# Fitting a minibinder to a Brevibacillus DNA alkylation repair protein

The binder covers a mostly helical surface of a DNA alkylation repair protein from Brevibacillus, where aromatic rings lie among acidic and basic side chains. It is a 65-residue minibinder that meets this surface with two helices joined by a loop.

Target sequence: MLSSLLPFTLLAEREYQYVAMDLLEKRKKQLTPEHLPWIVHWITTKSWWDTVDYLAAHTTGKLFSLYPELIRPNVTAWVQGDDIWLARTAILFQLSYKAKTDQELLFSLIESCAASNQFFIQKAIGWSLREYAKTEPEAVRGFAERTVLSNLSKREALKHLG

Starting binder: MTELERAQSMLEFVLMQQDIAEDRIEWIREHGEPNPPENIAVLQRQLAFLKNRAERLREQIAELQ

In silico complex, binder last:
Amino acid sequence: MLSSLLPFTLLAEREYQYVAMDLLEKRKKQLTPEHLPWIVHWITTKSWWDTVDYLAAHTTGKLFSLYPELIRPNVTAWVQGDDIWLARTAILFQLSYKAKTDQELLFSLIESCAASNQFFIQKAIGWSLREYAKTEPEAVRGFAERTVLSNLSKREALKHLG
Amino acid sequence: MTELERAQSMLEFVLMQQDIAEDRIEWIREHGEPNPPENIAVLQRQLAFLKNRAERLREQIAELQ
């Protein structure tokens, strides 16, 4: 029975993915633009959302900090494409950038995705805004007030702003 | 980045993944969408895995402090 085997397969696959993530974290300073197609492949073909989020925030975020010229051509295409995990990556790659966040780009990417009915997109919008609010609370408050966001996105974005 | 700082960063990440899993389960229940029981069961097993990982990270952080 295939359904009785899926839980074991998923658990084993999860363990392997965590090992791969740990190895990648130790090597992320050595990322080059030639690694981007492999990262994209991983995001689109074998990803659980926590793997996607790690690839977005830690791996893609690091690659883009090393090679900022890669950012706009890729993230613009990702939010216009059909893969929600790439769109989620475009929203989340600046998660740890703090004061180095490109605010205009972040808000523009979120606006491109704001009408999405996909849970994982709505949650990514909320999470990225909540995290950025730790650095720029008034900018996030103003953006959330002037932008039509889903209830989930808005609740998450404003969670710690009151 | 020190070993302590890395463990603390990973704990924060894991706690966020727990939040996502919990919100996803609530989303499925709230919207009443027919999902295979397998999807909810997968999310519950993932949540249990993430909780165990968070506990191990807390123990590691406690040992490093």
């Amino acid at each position: 029975m295939l359904s009785s085997l899926l839980p074991f397969t998923l658990l084993a696959e999860r363990e392997y993915q965590y090992v791969a993530m740990d190895l990648l974290e130790k090597r992320k300073k050595q990322l080059t633009p030639e690694h981007l197609p492999w990262i994209v492949h991983w995001i689109t073909t074998k990803s659980w959302w926590d793997t996607v989020d790690y690839l977005a925030a830690h791996t893609t975020g690091k690659l883009f900090s090393l090679y900022p010229e890669l950012i706009r051509p890729n993230v613009t295409a990702w939010v216009q494409g059909d893969d929600i995990w790439l769109a989620r990556t475009a929203i989340l790659f600046q998660l740890s950038y703090k004061a180095k966040t490109d605010q205009e780009l972040l808000f523009s990417l979120i606006e491109s995705c704001a009408a999405s009915n996909q849970f994982f997109i709505q949650k990514a919008i909320g999470w990225s805004l909540r995290e950025y609010a730790k650095t720029e609370p008034e900018a996030v408050r103003g953006f959330a007030e002037r932008t039509v966001l889903s209830n989930l996105s808005k609740r998450e974005a404003l969670k710690h702003l009151g | 980045m020190t070993e302590l700082e890395r463990a603390q960063s990973m704990l924060e990440f894991v706690l966020m993944q727990q939040d996502i899993a919990e919100d996803r389960i609530e989303w499925i229940r709230e919207h009443g969408e027919p999902n295979p029981p397998e999807n909810i069961a997968v999310l519950q097993r993932q949540l249990a895995f993430l909780k165990n990982r968070a506990e191990r990270l807390r123990e590691q952080i406690a040992e490093l402090q």

All structures here are predictions, and every binding outcome is inferred from them without measurement. Each step alters the best design so far, and its substitutions are carried forward only if they improve on that design.

## Step 1: I20T, D23S and E38K

How does the starting binder respond to I20T and D23S in helix 1, with E38K in the loop?

Result: The modelled interface deteriorates. Binder Ile20 nestles among target Trp49, Phe119, Lys123 and Trp127; the smaller, polar threonine loses Trp127 and picks up Phe120. Binder Ser23 replaces a salt bridge to target Lys123 with a hydrogen bond, while position 38 has no lasting contact either way. Either helix substitution could be responsible.

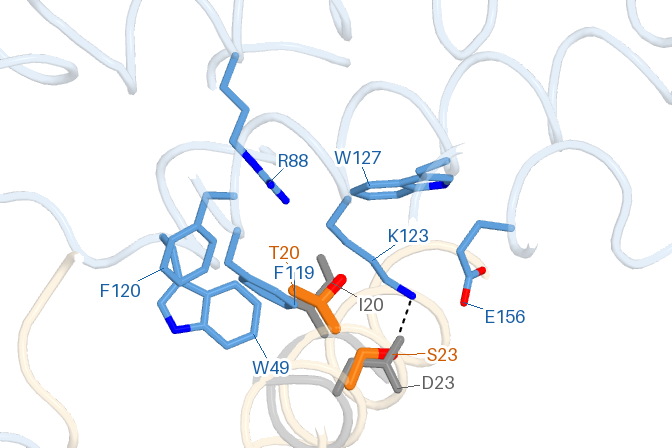
I20T and D23S, with old side chains gray, new ones orange and target residues, including Trp49, Phe119 and Lys123, blue. Only one of the repeated predictions is pictured each time, with dashes for its possible hydrogen bonds; some don't hold up in repeat predictions, and the text doesn't count them.

## Step 2: F13M, R24A and L50F

What follows from F13M and R24A in helix 1, plus L50F in helix 2?

Result: Predicted binding is about the same. Binder Met13 leaves target Tyr54 for His58 and Trp127, and binder Ala24 keeps target Phe119 but loses Phe120. Binder Phe50 settles against target Trp49 and Asp50, where leucine only grazes the surface. Gains and losses may cancel.

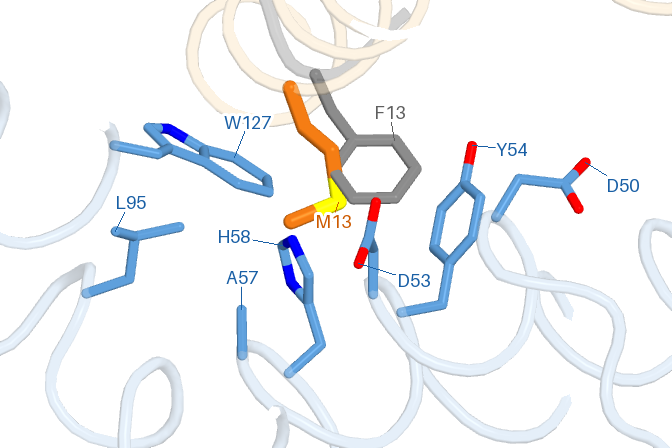
F13M beside target Asp53, Tyr54, His58 and Trp127.

## Step 3: D23E, W27H and F49Y

What do D23E and W27H in helix 1 do alongside F49Y in helix 2?

Result: This is a poorer predicted binder. The pose shifts, and binder Glu23 lacks aspartate's salt bridge to target Lys123 despite its equal charge. Binder Trp27 spans target Phe119, Gln122 and Leu152, whereas the smaller histidine reaches only Phe119. Binder position 49 also loses target Tyr18, so the cause cannot be singled out.

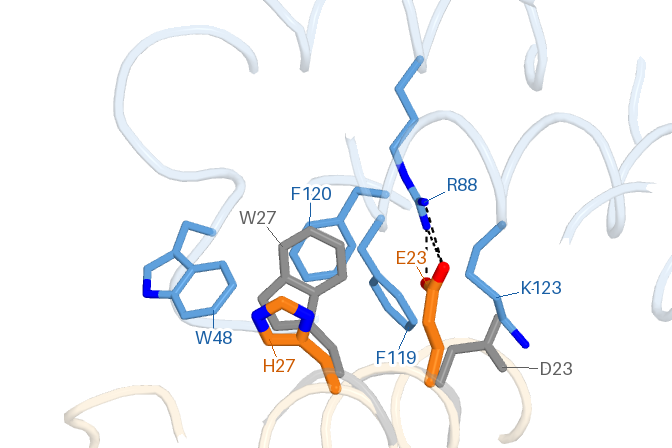
D23E and W27H near target Phe119, Phe120 and Lys123, with the old binder laid onto the new pose.

## Step 4: D19R

What happens when D19R reverses a charge in helix 1?

Result: The substitution is computed to be unfavorable. Binder Asp19 forms salt bridges with target Lys123 and Lys159. Arginine gives these up and sits near target Arg130, suggesting that this basic patch prefers an acid.

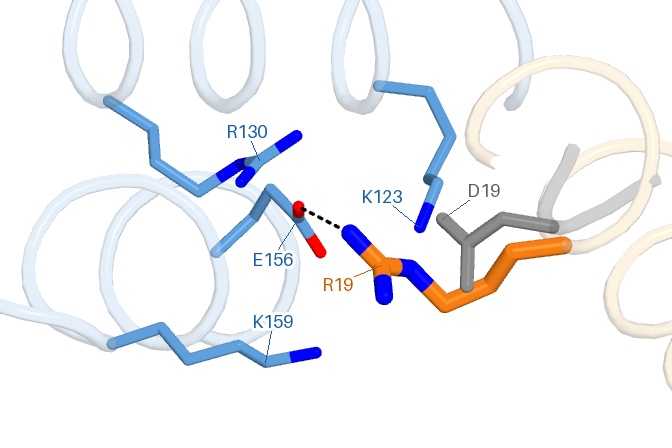
D19R among target Lys123, Arg130, Glu156 and Lys159.

## Step 5: E12K, D19Y and E38I

How do E12K and D19Y in helix 1 fare with E38I in the loop?

Result: The variant is a far poorer predicted binder. It cannot be placed reliably on the target, so its contacts are unknown. Removing binder Glu12 and Asp19 plausibly matters, since the first pairs with target Lys134 and the second with target Lys123 and Lys159.

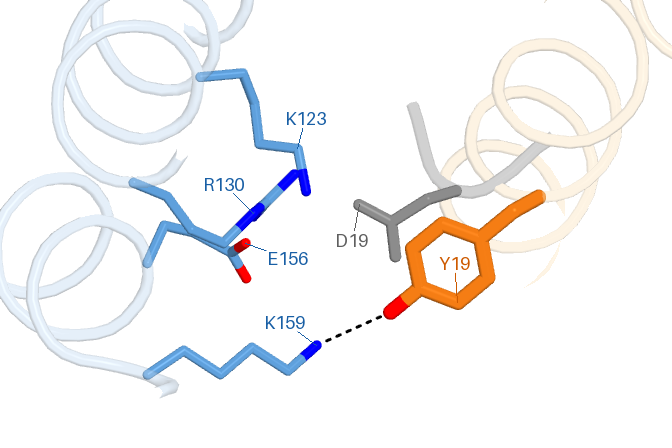
D19Y with target Lys123, Arg130, Glu156 and Lys159.

## Step 6: Q17R, D19Q and Q46E

What comes of combining Q17R and D19Q in helix 1 with Q46E in helix 2?

Result: The combination is computed to be unfavorable. Binder Gln17 hydrogen bonds to target Trp49 and Asp53; arginine instead lies against target Met21 in a shifted pose. Binder Gln19 trades salt bridges for a hydrogen bond to target Arg130, and binder Glu46 pairs with target Arg14. The new contacts apparently fail to compensate.

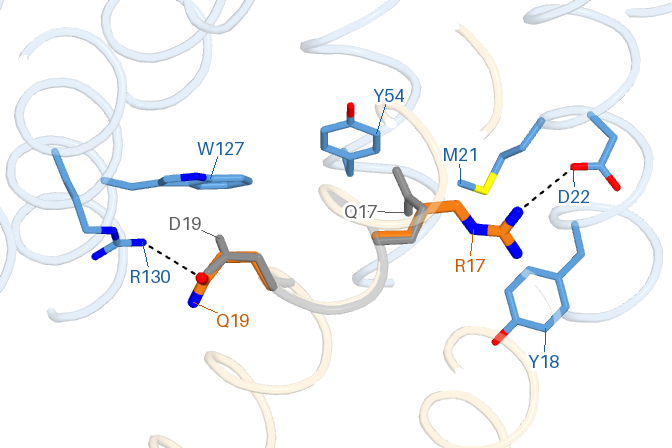
Q17R and D19Q near target Met21, Trp127 and Arg130, with the old binder laid onto the new pose.

## Step 7: R24M

Does R24M, which removes a charge from helix 1, make a difference?

Result: Predicted binding hardly changes. Like arginine, methionine rests on target Phe119 and Phe120, and it also reaches target Trp49. Arginine's contribution may therefore come from its long, flexible chain more than its charge.

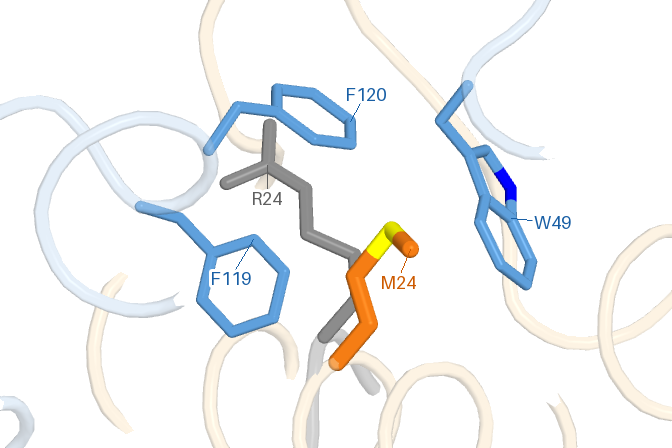
R24M beside target Trp49, Phe119 and Phe120.

## Step 8: R24I

What about R24I at the same position?

Result: The modelled interface deteriorates sharply. No trustworthy pose emerges, so contacts cannot explain why. Since methionine is tolerated, as is alanine in step 2's combination, lost charge or length is an unlikely cause. Isoleucine's branching near the backbone may fit badly beside the target's rings.

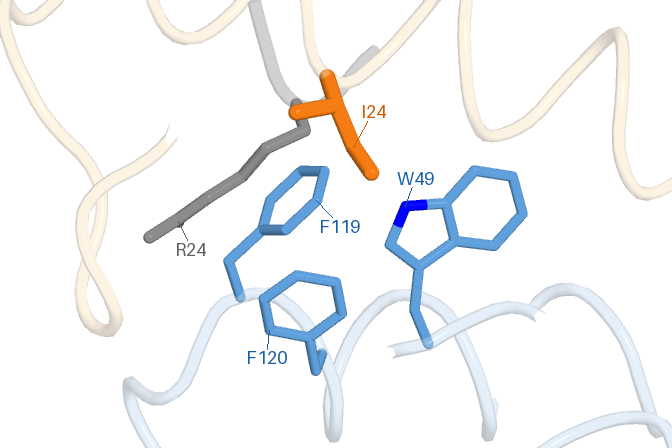
R24I with target Trp49, Phe119 and Phe120.

## Step 9: F13Y, F49L and R53F

What is the effect of redistributing aromatic side chains through F13Y, F49L and R53F?

Result: Together they give a poorer predicted binder. Binder Tyr13 keeps phenylalanine's contacts and adds hydrogen bonds to the backbone of target Asp50 and Tyr54. In helix 2, Leu49 loses target Tyr18, while binder Phe53 touches it as arginine does. These contacts do not clearly explain the decline.

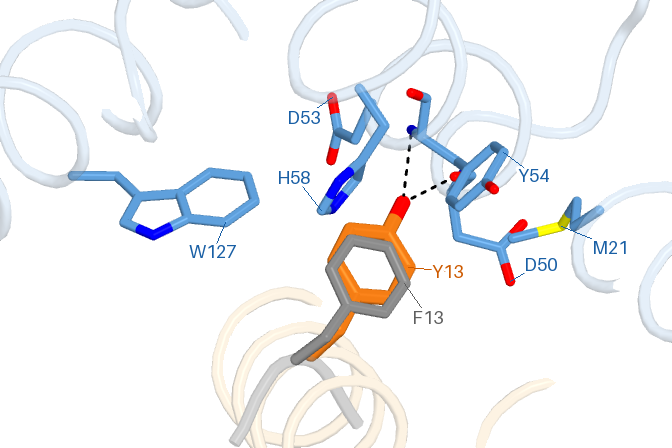
F13Y among target Asp50, Asp53, Tyr54 and Trp127.

## Step 10: F49V

How does the design respond when F49V removes a ring from helix 2?

Result: The substitution is computed to be roughly neutral. Binder Phe49 leans on target Tyr18, whereas valine only brushes target Arg14 and Tyr18. In the starting design, that ring contact seems to contribute little.

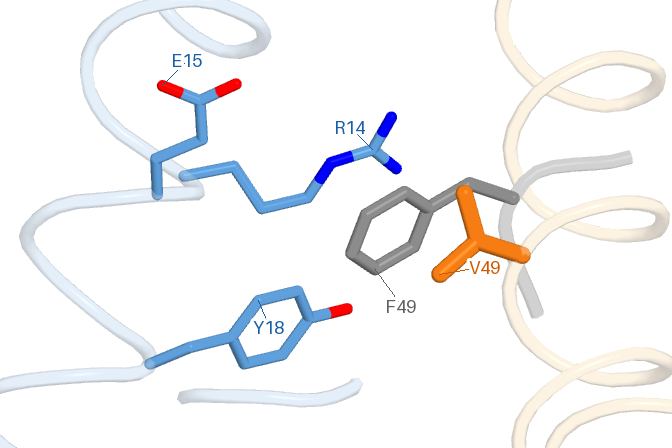
F49V near target Arg14, Glu15 and Tyr18.

## Step 11: M10F, I20Y and E38Y

What happens when M10F, I20Y and E38Y add rings to helix 1 and the loop?

Result: The set is computed to be strongly unfavorable. The binder has no dependable placement. Binder Ile20 is already surrounded by large target side chains, so tyrosine may overcrowd the site. Replacing binder Met10, which touches target Tyr54, could also contribute.

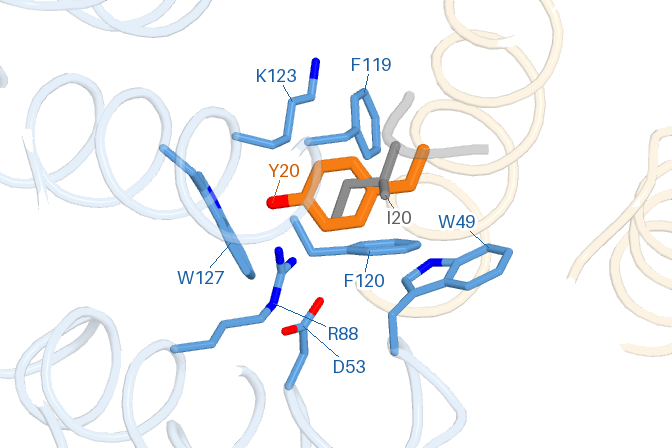
I20Y with target Trp49, Phe119, Lys123 and Trp127.

## Step 12: Q46F

What does Q46F, an exchange of amide for ring in helix 2, do?

Result: The modelled interface improves greatly. Binder Gln46 lies against target Arg14 and Trp49; phenylalanine contacts target Phe8, Trp48, Trp49 and Asp50. A nonpolar ring probably suits this aromatic cluster by burying more of it. Binder Met10 and Phe13 also gain contact with target Tyr18. Q46F is carried forward.

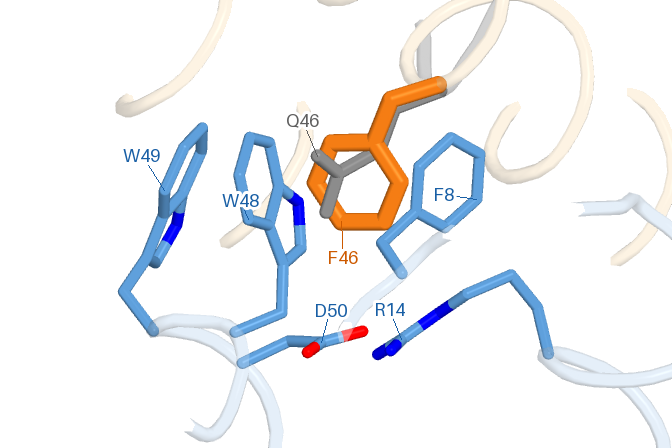
Q46F among target Phe8, Arg14, Trp48, Trp49 and Asp50.

## Step 13: L43I, R45E and F49W

With binder Phe46 in place, how do L43I, R45E and F49W in helix 2 fare?

Result: The design is a better predicted binder. Binder Phe49 by now touches target Leu11, Arg14, Glu15 and Tyr18; tryptophan keeps these contacts and, having a ring NH, adds a hydrogen bond to Glu15. Binder Glu45 reaches target Pro7, where arginine has no stable partner, and binder Ile43 keeps target Trp49 but loses Trp48. No single substitution can be credited, and all three join the best design so far.

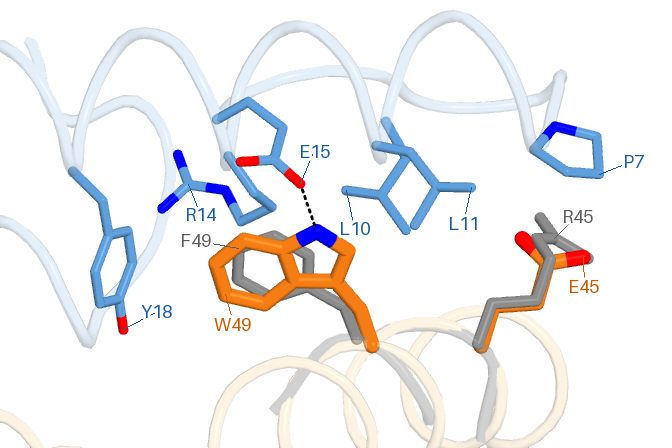
F49W and R45E beside target Pro7, Leu11, Arg14, Glu15 and Tyr18.

## Step 14: I43L, W49F and R53Q

What if I43L and W49F restore earlier residues while R53Q is added?

Result: Together they are computed to be unfavorable. Binder Leu43 regains target Trp48, but binder Phe49 loses target Leu11 and the hydrogen bond to Glu15. Binder position 53 stays at the fringe. This is consistent with a useful role for the binder's tryptophan, without isolating it.

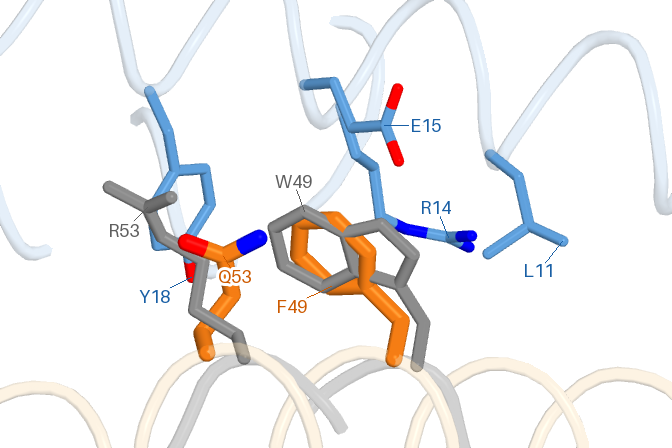
W49F and R53Q near target Leu11, Arg14, Glu15 and Tyr18.

## Step 15: Q17K, R24L and W49F

How does the binder take Q17K, R24L and W49F together?

Result: It becomes a much poorer predicted binder. Binder Lys17 gains salt bridges to target Asp50 and Asp53, and binder Leu24 keeps arginine's packing partners. Binder Phe49, however, retains only target Tyr18, which binder Met10 and Phe13 both lose. Lost packing, or the cost of burying a charge, may outweigh the new bridges.

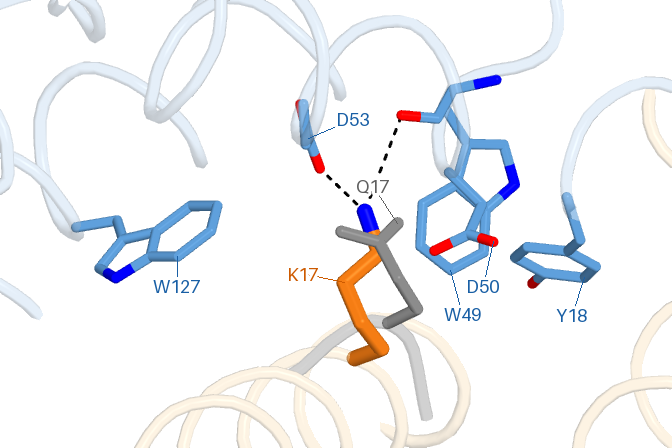
Q17K beside target Trp49, Asp50 and Asp53.

## Step 16: D23T, V42M and R53E

Where do D23T in helix 1 and V42M and R53E in helix 2 lead?

Result: The modelled interface deteriorates. Binder Thr23 preserves packing but lacks aspartate's salt bridges to target Lys123 and Arg155. Binder Met42 moves from target Trp48 to Pro7 and Leu10, and position 53 still only skims target Tyr18. Binder Trp49 and Arg56 also lose their polar links to target Glu15, so several losses may contribute.

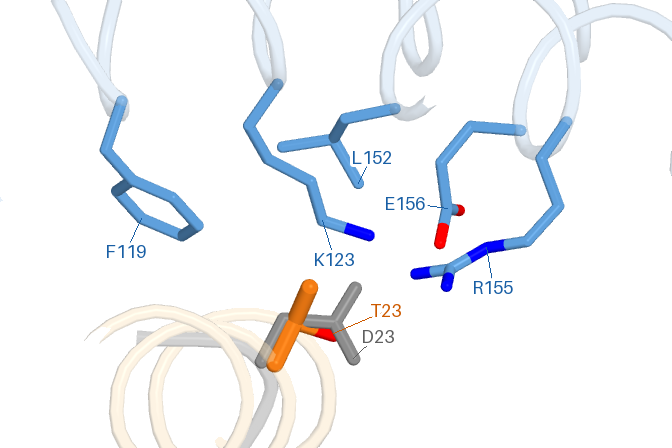
D23T among target Phe119, Lys123, Arg155 and Glu156.

## Step 17: F46E

What is the effect of placing an acid in helix 2 through F46E?

Result: The substitution is computed to be highly unfavorable. Glutamate forms a salt bridge with target Arg14, but gives up the ring's contacts with target Trp48 and Trp49 and brings negative charge near target Asp50. Covering the tryptophans appears to matter more than pairing with the arginine.

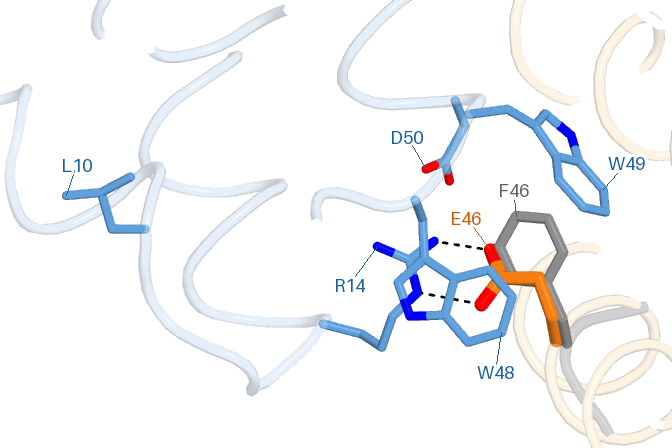
F46E beside target Arg14, Trp48, Trp49 and Asp50.

## Step 18: D19E, A21T and F46W

What happens when D19E, A21T and F46W each enlarge a side chain?

Result: A poorer predicted binder emerges. Binder Trp46 keeps phenylalanine's partners, binder Glu19 adds a salt bridge to target Arg130, and binder Thr21 meets target Trp49 more fully than alanine. Elsewhere, binder Gln17 loses its hydrogen bond to target Trp49, and binder Asp23 its packing against target Lys123. Extra bulk may disturb these neighbors, though the cause is unresolved.

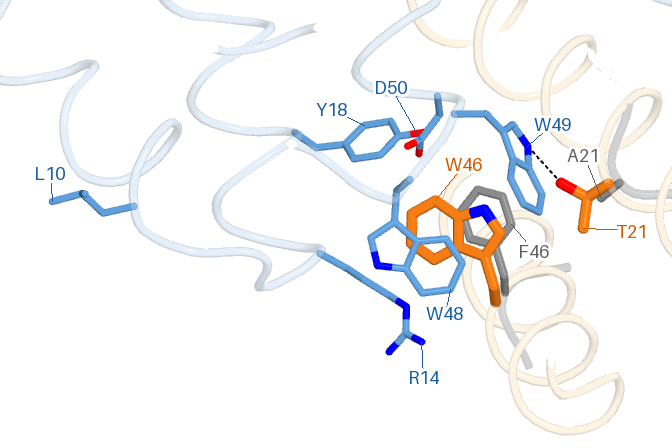
F46W and A21T near target Arg14, Trp48, Trp49 and Asp50.

## The design with L43I, R45E, Q46F and F49W

The best design overall comes from step 13 and is a far better predicted binder than the start, with a confidently modelled interface. All four substitutions lie in helix 2.

Final binder: MTELERAQSMLEFVLMQQDIAEDRIEWIREHGEPNPPENIAVIQEFLAWLKNRAERLREQIAELQ

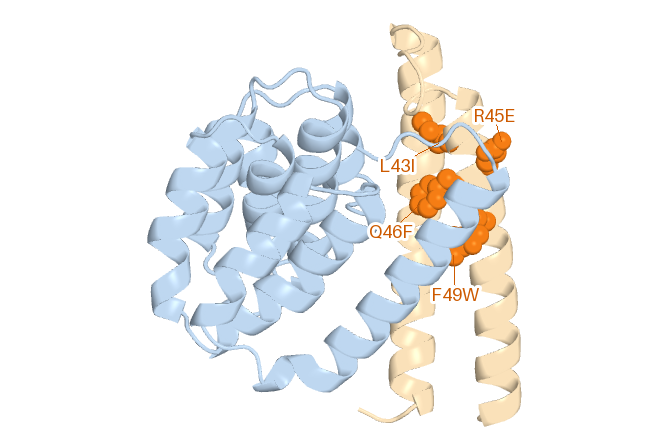
The whole final complex, with the target pale blue, the binder pale orange and side chains that differ from the start as orange spheres.

## What this target wants from a binder

The predictions most clearly favor phenylalanine at binder position 46, against target Trp48 and Trp49. With less direct evidence, they favor tryptophan at binder position 49, lying along the target helix from Leu11 to Tyr18 and hydrogen bonding to Glu15.

In helix 1, they favor keeping Asp19 and Asp23 opposite the basic patch around target Lys123, Ile20 among the target's rings, and Gln17 as a neutral hydrogen-bond partner for target Trp49 and Asp53. Binder Phe13 and Trp27 supply aromatic packing at either end. Apart from Asp19, these preferences rest on combined substitutions. Binder position 24 accepts a flexible arginine or methionine against target Phe119 and Phe120.

The predictions disfavor arginine at binder position 19, isoleucine at 24 and glutamate at 46, and more tentatively a bulky ring at 20 or a positive charge at 17. Across this surface, they favor preserving packing on the target's aromatic residues over trading it for new salt bridges.